The target is a phosphohydrolase from Lachnospiraceae.

Target sequence: MERLYKLLEMREYIQAQQMIEKFEEKRIYCGHGKEHARDVARIAYMISLEEKMAFDKEMIYVMAYMHDIGRAYEYQDACSHESGSIVMALNWLPKCGFNEQEIEQIVEAIKTHRQKEQAKEQTLGALLYRADKLSRDCFCCKASDTCKWPPEAKNKQIIY

Starting binder sequence: SEALERLRERVRRSITPRARRAYEEALEAVERQLAAAQGGDDEDAEAIRELLEDDDVDPFFIILRVLDFIRERRRRRRRR

Predicted starting complex, target first:
Amino acid sequence: MERLYKLLEMREYIQAQQMIEKFEEKRIYCGHGKEHARDVARIAYMISLEEKMAFDKEMIYVMAYMHDIGRAYEYQDACSHESGSIVMALNWLPKCGFNEQEIEQIVEAIKTHRQKEQAKEQTLGALLYRADKLSRDCFCCKASDTCKWPPEAKNKQIIY
Amino acid sequence: SEALERLRERVRRSITPRARRAYEEALEAVERQLAAAQGGDDEDAEAIRELLEDDDVDPFFIILRVLDFIRERRRRRRRR
């Protein structure tokens, strides 16, 4: 987990996360702050343990903490959050000691994590997709009536 | 500006094909915001130049810092 802490302590990461939270101060829908990243990381790790996946804990957590960081750019109308997160991963993860193969797995996971068809695969991206969806407390959401998620996609109970 | 062109050159030297589109979109966003901010004061122009010339920070994050600075200056002008 040492490399994860290097990432989370980077000034650039902290600043990008603060920008996201500032943009979301008045948001009534699900947010993308540090608490969301933490929930996704924990749920992804729990799934990996229950299903006996061979993924490294640090890789799961880095994937989760990186996957929405590009929203700092999207809120500025600079690029999509997926593209932003990918470029930030390419620029920052080498500084934390991740190698090219590890970075490629994270980049691919971020790229594909919103693709429902990938959810049945045994990849980091499939794990991220599942955890991201399961992280939302739709059963107690005050904005549920206007939320864009169809009723069948909403979480009706606590799964993790 | 000269600082922005130097940043573009740093990007050209180091950009991977995978990152190219995101960098191009983000640079275009900076250009739009700088054009919209024409007639700003000299303090704002100097602050932006200092951000653009930070060689210790990757160009993609420099772009974000510049966009955030411009947004905060607009926000302050409206709050008065």

All structures and outcomes here are computed predictions rather than measurements, and real binding may differ.

## Trial 1

What impact does Ala22→Trp, in the binder's helix 2, have on binding? Predicted binding strength falls sharply. The alanine only grazes target Cys79, Ser83 and Val87. Tryptophan rests against target Ser83 and Ile86, but the backbone hydrogen bond between binder Ala26 and target Ala78 disappears. The large ring probably keeps the helix from sitting close. The starting design remains the baseline.

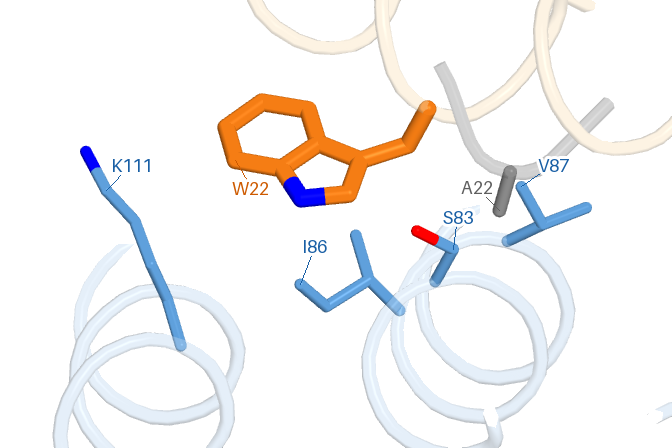
Ala22→Trp near target Ser83, Ile86, Val87 and Lys111, with the old binder overlaid on the new pose (old side chain gray, new orange, target residues blue). Only one of the repeated predictions is pictured each time, with dashes for its possible hydrogen bonds; the description keeps to bonds found in a majority of the models.

## Trial 2

Does Leu64→Tyr, in the binder's helix 4, improve binding? No, it is predicted to make binding much worse. Leucine nestles among target Met19, Ala72 and Tyr73, whereas the tyrosine variant cannot be placed reliably. This largely nonpolar patch may be unable to accommodate a long, rigid ring with a polar tip.

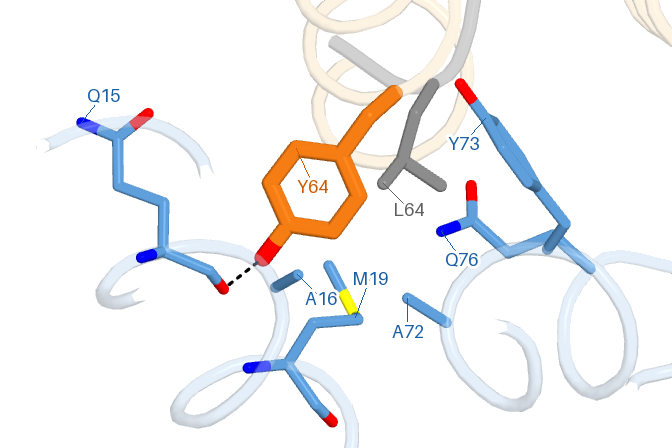
Leu64→Tyr with target Met19, Ala72, Tyr73 and nearby residues.

## Trial 3

Are Glu25→Phe, Val57→Ser and Phe60→Asn together positive, negative or null for affinity? Negative, according to the prediction. Binder Phe60, in helix 4, lies against target Tyr73, Gly84, Val87 and Met88. In the variant the binder sits differently, with Asn60 beside target Leu90 and Asn91. The new Phe25 meets target Glu82, Ser83, Ile86 and Lys111, while Ser57 makes no lasting contact. Losing the ring at 60 is a plausible cause, though the mutations cannot be separated.

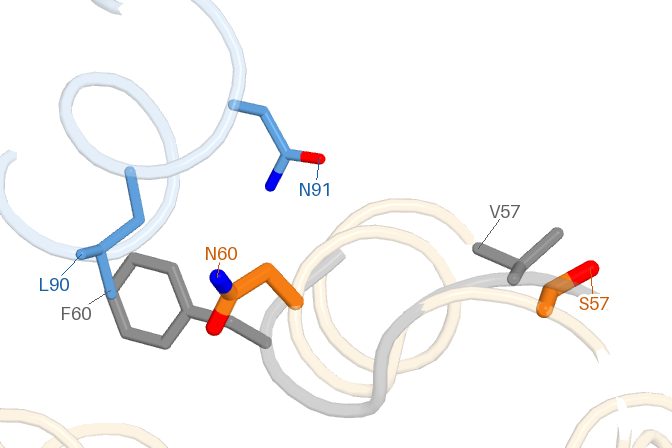
Phe60→Asn and Val57→Ser with target Leu90 and Asn91, the old binder overlaid on the new pose.

## Trial 4

How would Glu25→Ala, Leu64→Phe and Asp68→Phe change the interaction? They are expected to weaken it greatly, leaving the binding arrangement uncertain. Binder Leu64 and Asp68 are a helical turn apart and both touch target Met19, so two rings could crowd that spot. This fits the tyrosine result at 64, although the removal of Glu25 from helix 2 may also contribute.

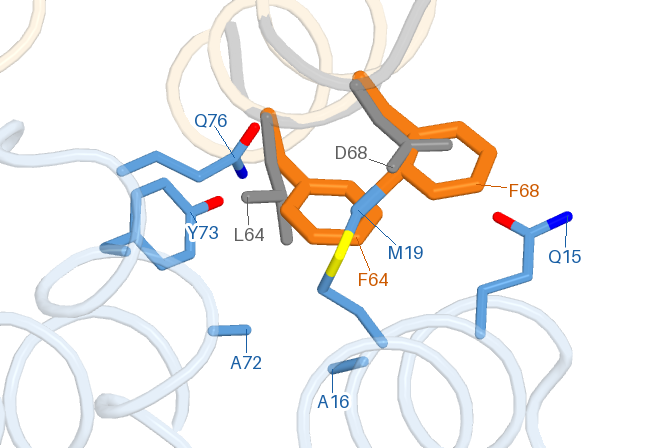
Leu64→Phe and Asp68→Phe around target Met19, Ala72, Tyr73 and Gln76.

## Trial 5

Is there any binding penalty from Glu25→Ile, Phe60→Leu and Asp68→Glu? Yes, a heavy predicted penalty, and no dependable placement emerges. Leucine keeps binder position 60 hydrophobic but lacks the flat face that phenylalanine offers target Tyr73 and Gly84. Glutamate also extends the charged side chain beside target Met19. Any of the three changes could be responsible.

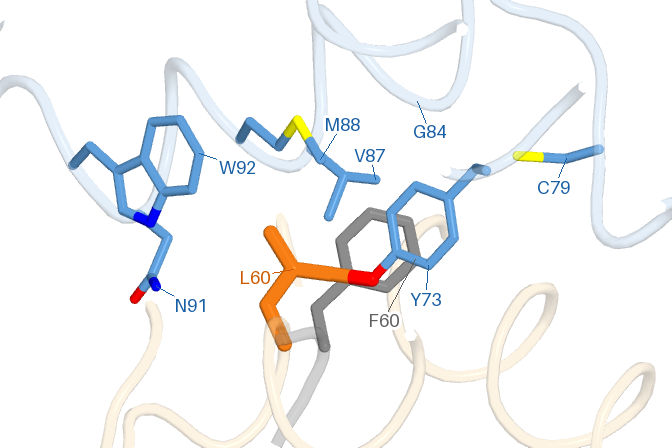
Phe60→Leu among target Tyr73, Gly84, Val87, Met88 and their neighbors.

## Trial 6

What do Ala19→Leu, Leu64→Tyr and Arg71→Tyr do to binding strength? The predicted strength drops steeply, and the binder's position becomes unclear. In the baseline, binder Ala19 touches target Val87 and binder Arg71 leans on target Phe23. Tyrosine at 64 is already very damaging alone, so little can be learned about its companions.

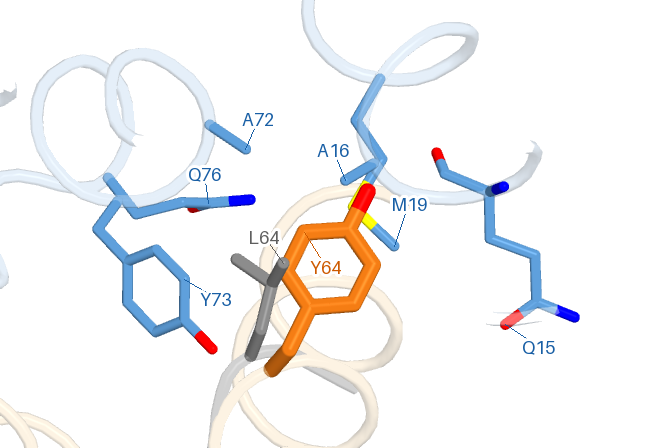
Leu64→Tyr near target Met19, Ala72 and Tyr73, with the variant overlaid on the earlier design's pose.

## Trial 7

Do Ala26→Gly, Ala29→Val and Phe61→Tyr improve binding? No, predicted binding is much poorer, with no trustworthy arrangement of the complex. Both binder alanines lie against target Ala78. Glycine can loosen a helix, and branched valine needs more room. Tyrosine adds a hydroxyl to the binder ring that contacts target Glu12, Gln15 and Trp92. Which change matters most is unresolved.

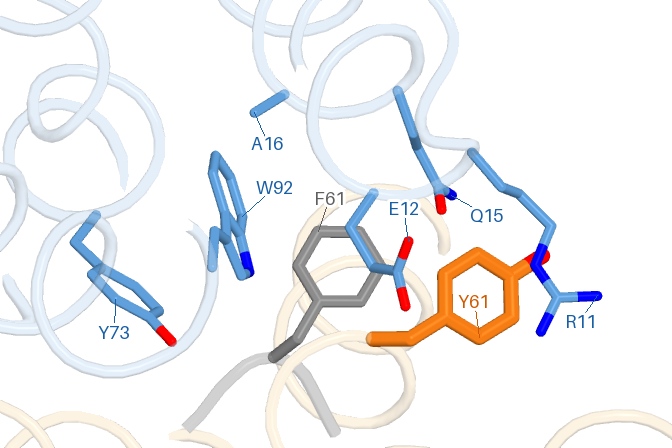
Phe61→Tyr with target Glu12, Gln15, Trp92 and surrounding residues.

## Trial 8

Is Arg65→Leu, in the binder's helix 4, positive, negative or null for affinity? Positive, by prediction. Arginine merely brushes target Gln15, and leucine makes only light contact with target Arg11, Gln15 and Met19. Next door, binder Leu64 gains contact with target Ala16, while binder Asp58 loses its hydrogen bond to target Trp92.

The benefit may be indirect, coming from a snugger Leu64 or from removing a positive charge near target Arg11. This variant becomes the baseline.

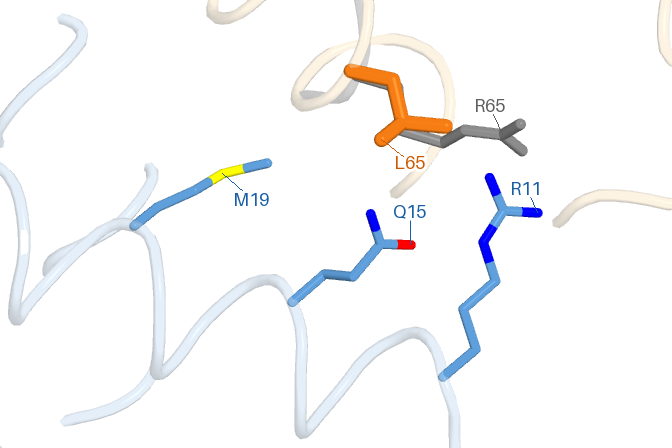
Arg65→Leu beside target Arg11, Gln15 and Met19.

## Trial 9

How would Arg18→Tyr, Glu25→Lys and Phe60→Met alter the interaction? They would weaken it severely, the prediction suggests. Binder position 18 trades a salt bridge with target Glu104 for contact with target Ile86. Met60 retains the backbone hydrogen bond to target Tyr73 and still touches Val87, but loses Gly84 and Met88. Lys25 stays marginal, like the glutamate before it. The lost salt bridge and the thinner packing are both plausible causes.

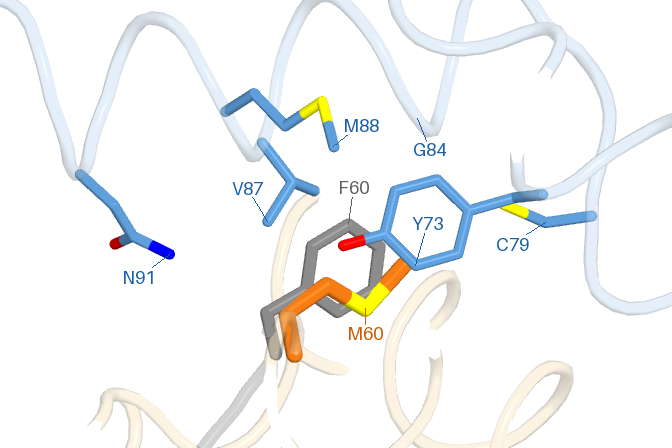
Phe60→Met with target Tyr73, Gly84, Val87, Met88 and nearby residues.

## Trial 10

Is there a binding cost to Glu25→Arg, Arg32→Met and Asp68→Thr? Yes, a large computed cost, and the binder cannot be positioned with confidence. Methionine cannot supply the hydrogen bond that binder Arg32 donates to the backbone of target Asp77. Threonine puts a branched side chain with modest helix preference beside target Met19, and position 25 reverses charge. Their separate effects are unknown.

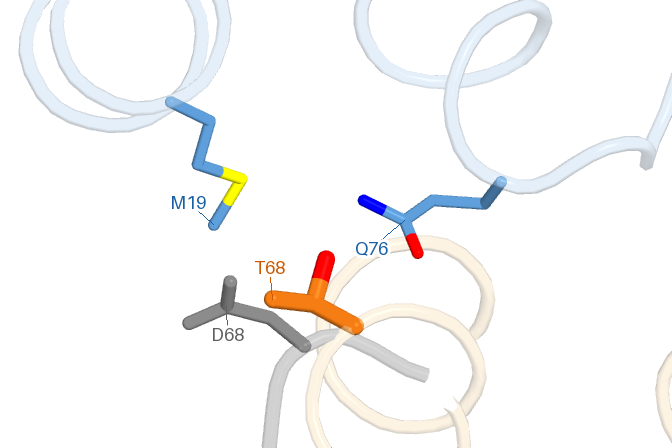
Asp68→Thr next to target Met19 and Gln76.

## Trial 11

What is the impact of Leu64→Asn? Predicted binding strength decreases greatly, and no reliable complex is found. Binder Leu64 now contacts target Ala16, Met19, Ala72 and Tyr73. Asparagine is roughly similar in size, but its amide is a poor match for these surfaces. Together with the aromatic variants, this suggests that the site needs both leucine's shape and its nonpolar character.

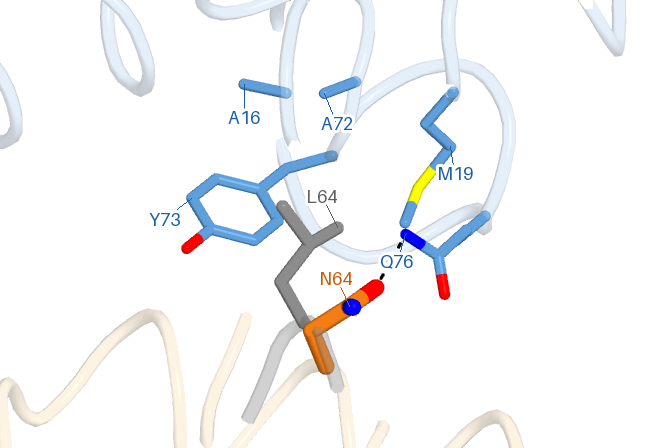
Leu64→Asn among target Ala16, Met19, Ala72, Tyr73 and Gln76.

## Trial 12

Does Thr16→Pro improve binding? No, the prediction is roughly neutral. Either residue only skims target Leu90, and the binder loop just before helix 2 appears to tolerate proline's constrained backbone. The baseline keeps threonine.

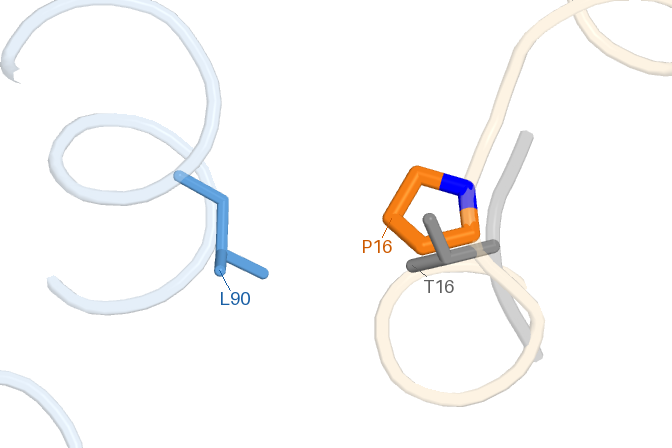
Thr16→Pro near target Leu90.

## Trial 13

Is Glu72→Gln positive, negative or null for affinity? Most likely null, as modelled. Removing this charge from the binder's helix 4 ends the salt bridge with target Lys22, while binder Ala22 gains contact with target Cys79. The bridge may be worth little, as is common for solvent-exposed ion pairs, or the new contact may offset its loss. Glu72 stays.

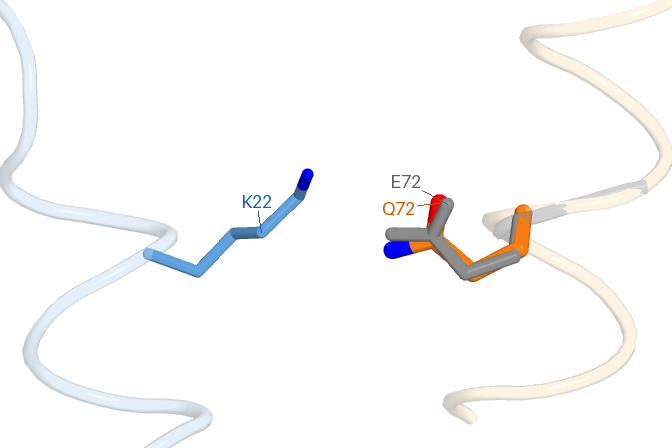
Glu72→Gln with target Lys22.

## Trial 14

How would Ala22→Thr, Ala47→Tyr and Val57→Leu change the interaction? They are predicted to strengthen it. Binder Thr22 sits firmly against target Cys79, Ser83 and Val87, which alanine hardly reaches. Leu57, in a binder loop, just brushes target Arg11, and Tyr47 in helix 3 makes no persistent target contact.

Threonine plausibly fills a small gap that tryptophan overfills, but it is not tested alone and cannot take sole credit. All three mutations enter the baseline.

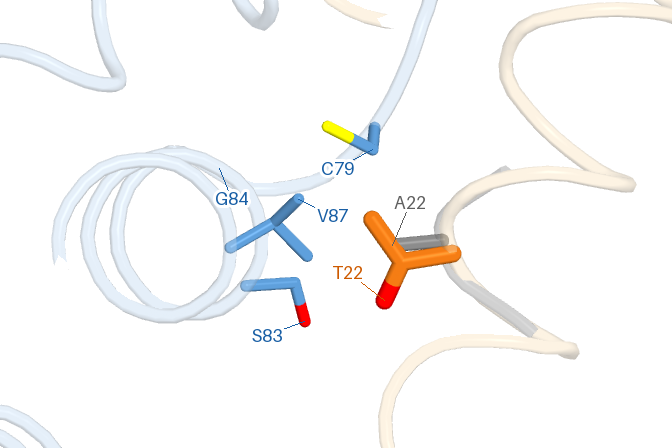
Ala22→Thr beside target Cys79, Ser83, Gly84 and Val87.

## Trial 15

Does Phe60→Trp carry a binding penalty? Yes, a clear one in the prediction. Tryptophan adds a hydrogen bond to target Tyr73 and reaches Cys79, but gives up Gly84. Binder Asp58 also loses its hydrogen bond to target Asn91, and binder Phe61 parts from target Trp92. The larger ring seems to unsettle its neighbors at a cost that outweighs its new contacts.

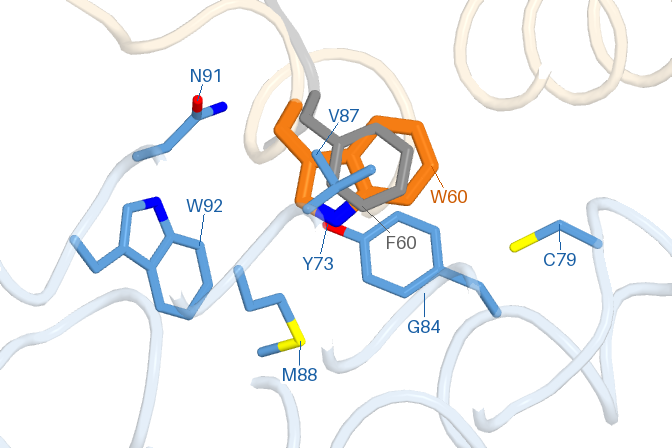
Phe60→Trp among target Tyr73, Cys79, Gly84, Val87, Met88, Asn91 and Trp92.

## Trial 16

What effect does Asp58→Ser have? Predicted binding strength decreases. Aspartate, in the binder loop before helix 4, hydrogen-bonds to target Asn91. Serine bonds to target Glu12 instead, and binder Phe61 loses touch with target Arg11 and Trp92. The link to Asn91, also missing in the previous trial, may help hold this loop in place.

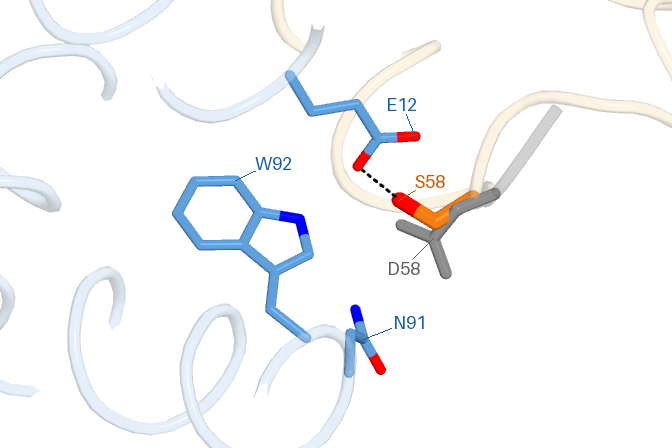
Asp58→Ser with target Glu12, Asn91 and Trp92.

## Trial 17

Do Thr16→Pro, Phe61→His and Asp68→Asn improve binding? No, predicted binding stays about level. Binder His61 keeps contact with target Glu12 and Gln15 and hydrogen-bonds to the latter, but no longer reaches Arg11 or Trp92. Asn68 remains against target Met19 and adds a hydrogen bond to Gln76. Pro16 stays clear of the target, and the salt bridge from binder Glu72 to target Lys22 is lost. Gains and losses may cancel, and the baseline is unchanged.

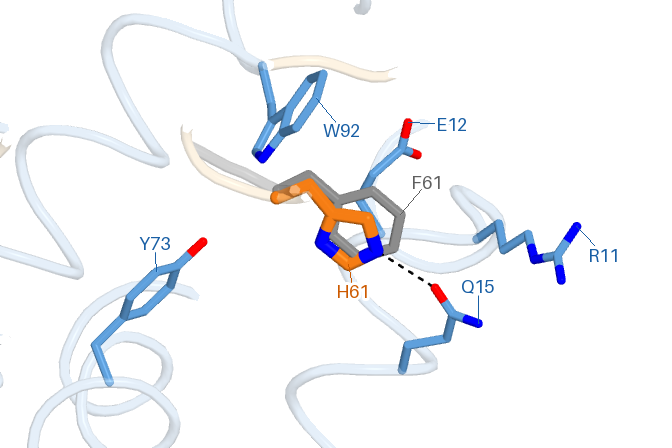
Phe61→His near target Arg11, Glu12, Gln15, Tyr73 and Trp92.

## Trial 18

Is Asp68→Asn alone positive, negative or null for affinity? Null, judging by the prediction, so it is not kept. The amide again touches target Met19 and hydrogen-bonds to Gln76, while binder Phe61 loses target Trp92 and binder Glu72 loses target Lys22. Position 68 appears not to need a charge. Since Thr16→Pro is also neutral alone, histidine at 61 probably has little net effect in the previous trial.

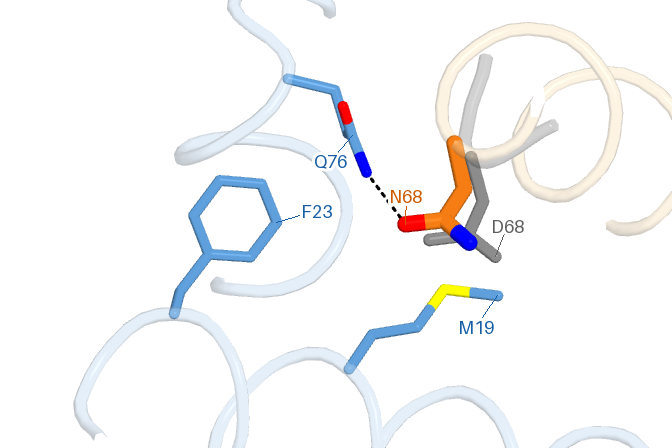
Asp68→Asn with target Met19, Phe23 and Gln76.

## The final design

The best design is the baseline from trial 14, combining Arg65→Leu with Ala22→Thr, Ala47→Tyr and Val57→Leu. It is predicted to bind better than the starting design, through a confidently modelled interface.

Final binder sequence: SEALERLRERVRRSITPRARRTYEEALEAVERQLAAAQGGDDEDAEYIRELLEDDDLDPFFIILLVLDFIRERRRRRRRR

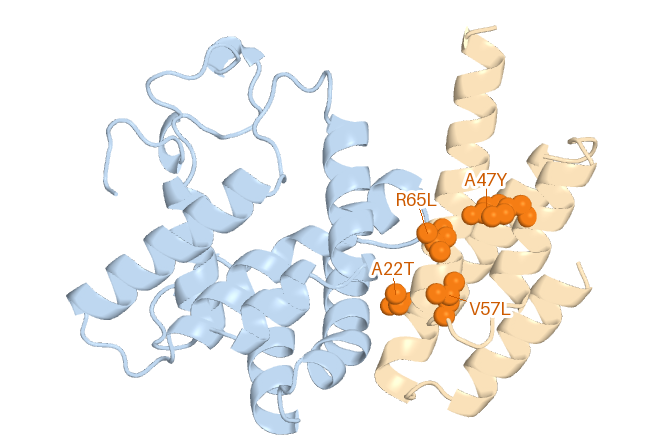
The final complex, with the target pale blue, the binder pale orange and side chains that differ from the start shown as orange spheres.

## What this target wants

The predictions favor closely fitted hydrophobic side chains on the binder's helix 4. Position 64 wants leucine against target Ala16, Met19, Ala72 and Tyr73, and both tyrosine and asparagine are very costly there. Position 60 favors phenylalanine against target Tyr73, Gly84, Val87 and Met88. Tryptophan does worse, as do the combinations containing smaller or more flexible replacements. Leucine is preferred to arginine at 65.

On helix 2, the predictions favor a compact residue at 22, such as threonine, facing target Cys79, Ser83 and Val87. They also support keeping binder Asp58 in the loop, bonded to target Asn91. Binder Arg18, Ala26 and Arg32 make polar links to target Glu104, Ala78 and Asp77, respectively, and are sensible to retain, though they are changed only in combinations. Binder Tyr23, which meets target Val87 and Asn91, is untested.

There is more latitude for proline at 16, asparagine at 68, glutamine at 72 and probably histidine at 61, none with a predicted gain. Above all, the predictions discourage oversized rings at 22, 60 and 64, a polar side chain at 64, and new hydrogen bonds that come at the expense of a close fit.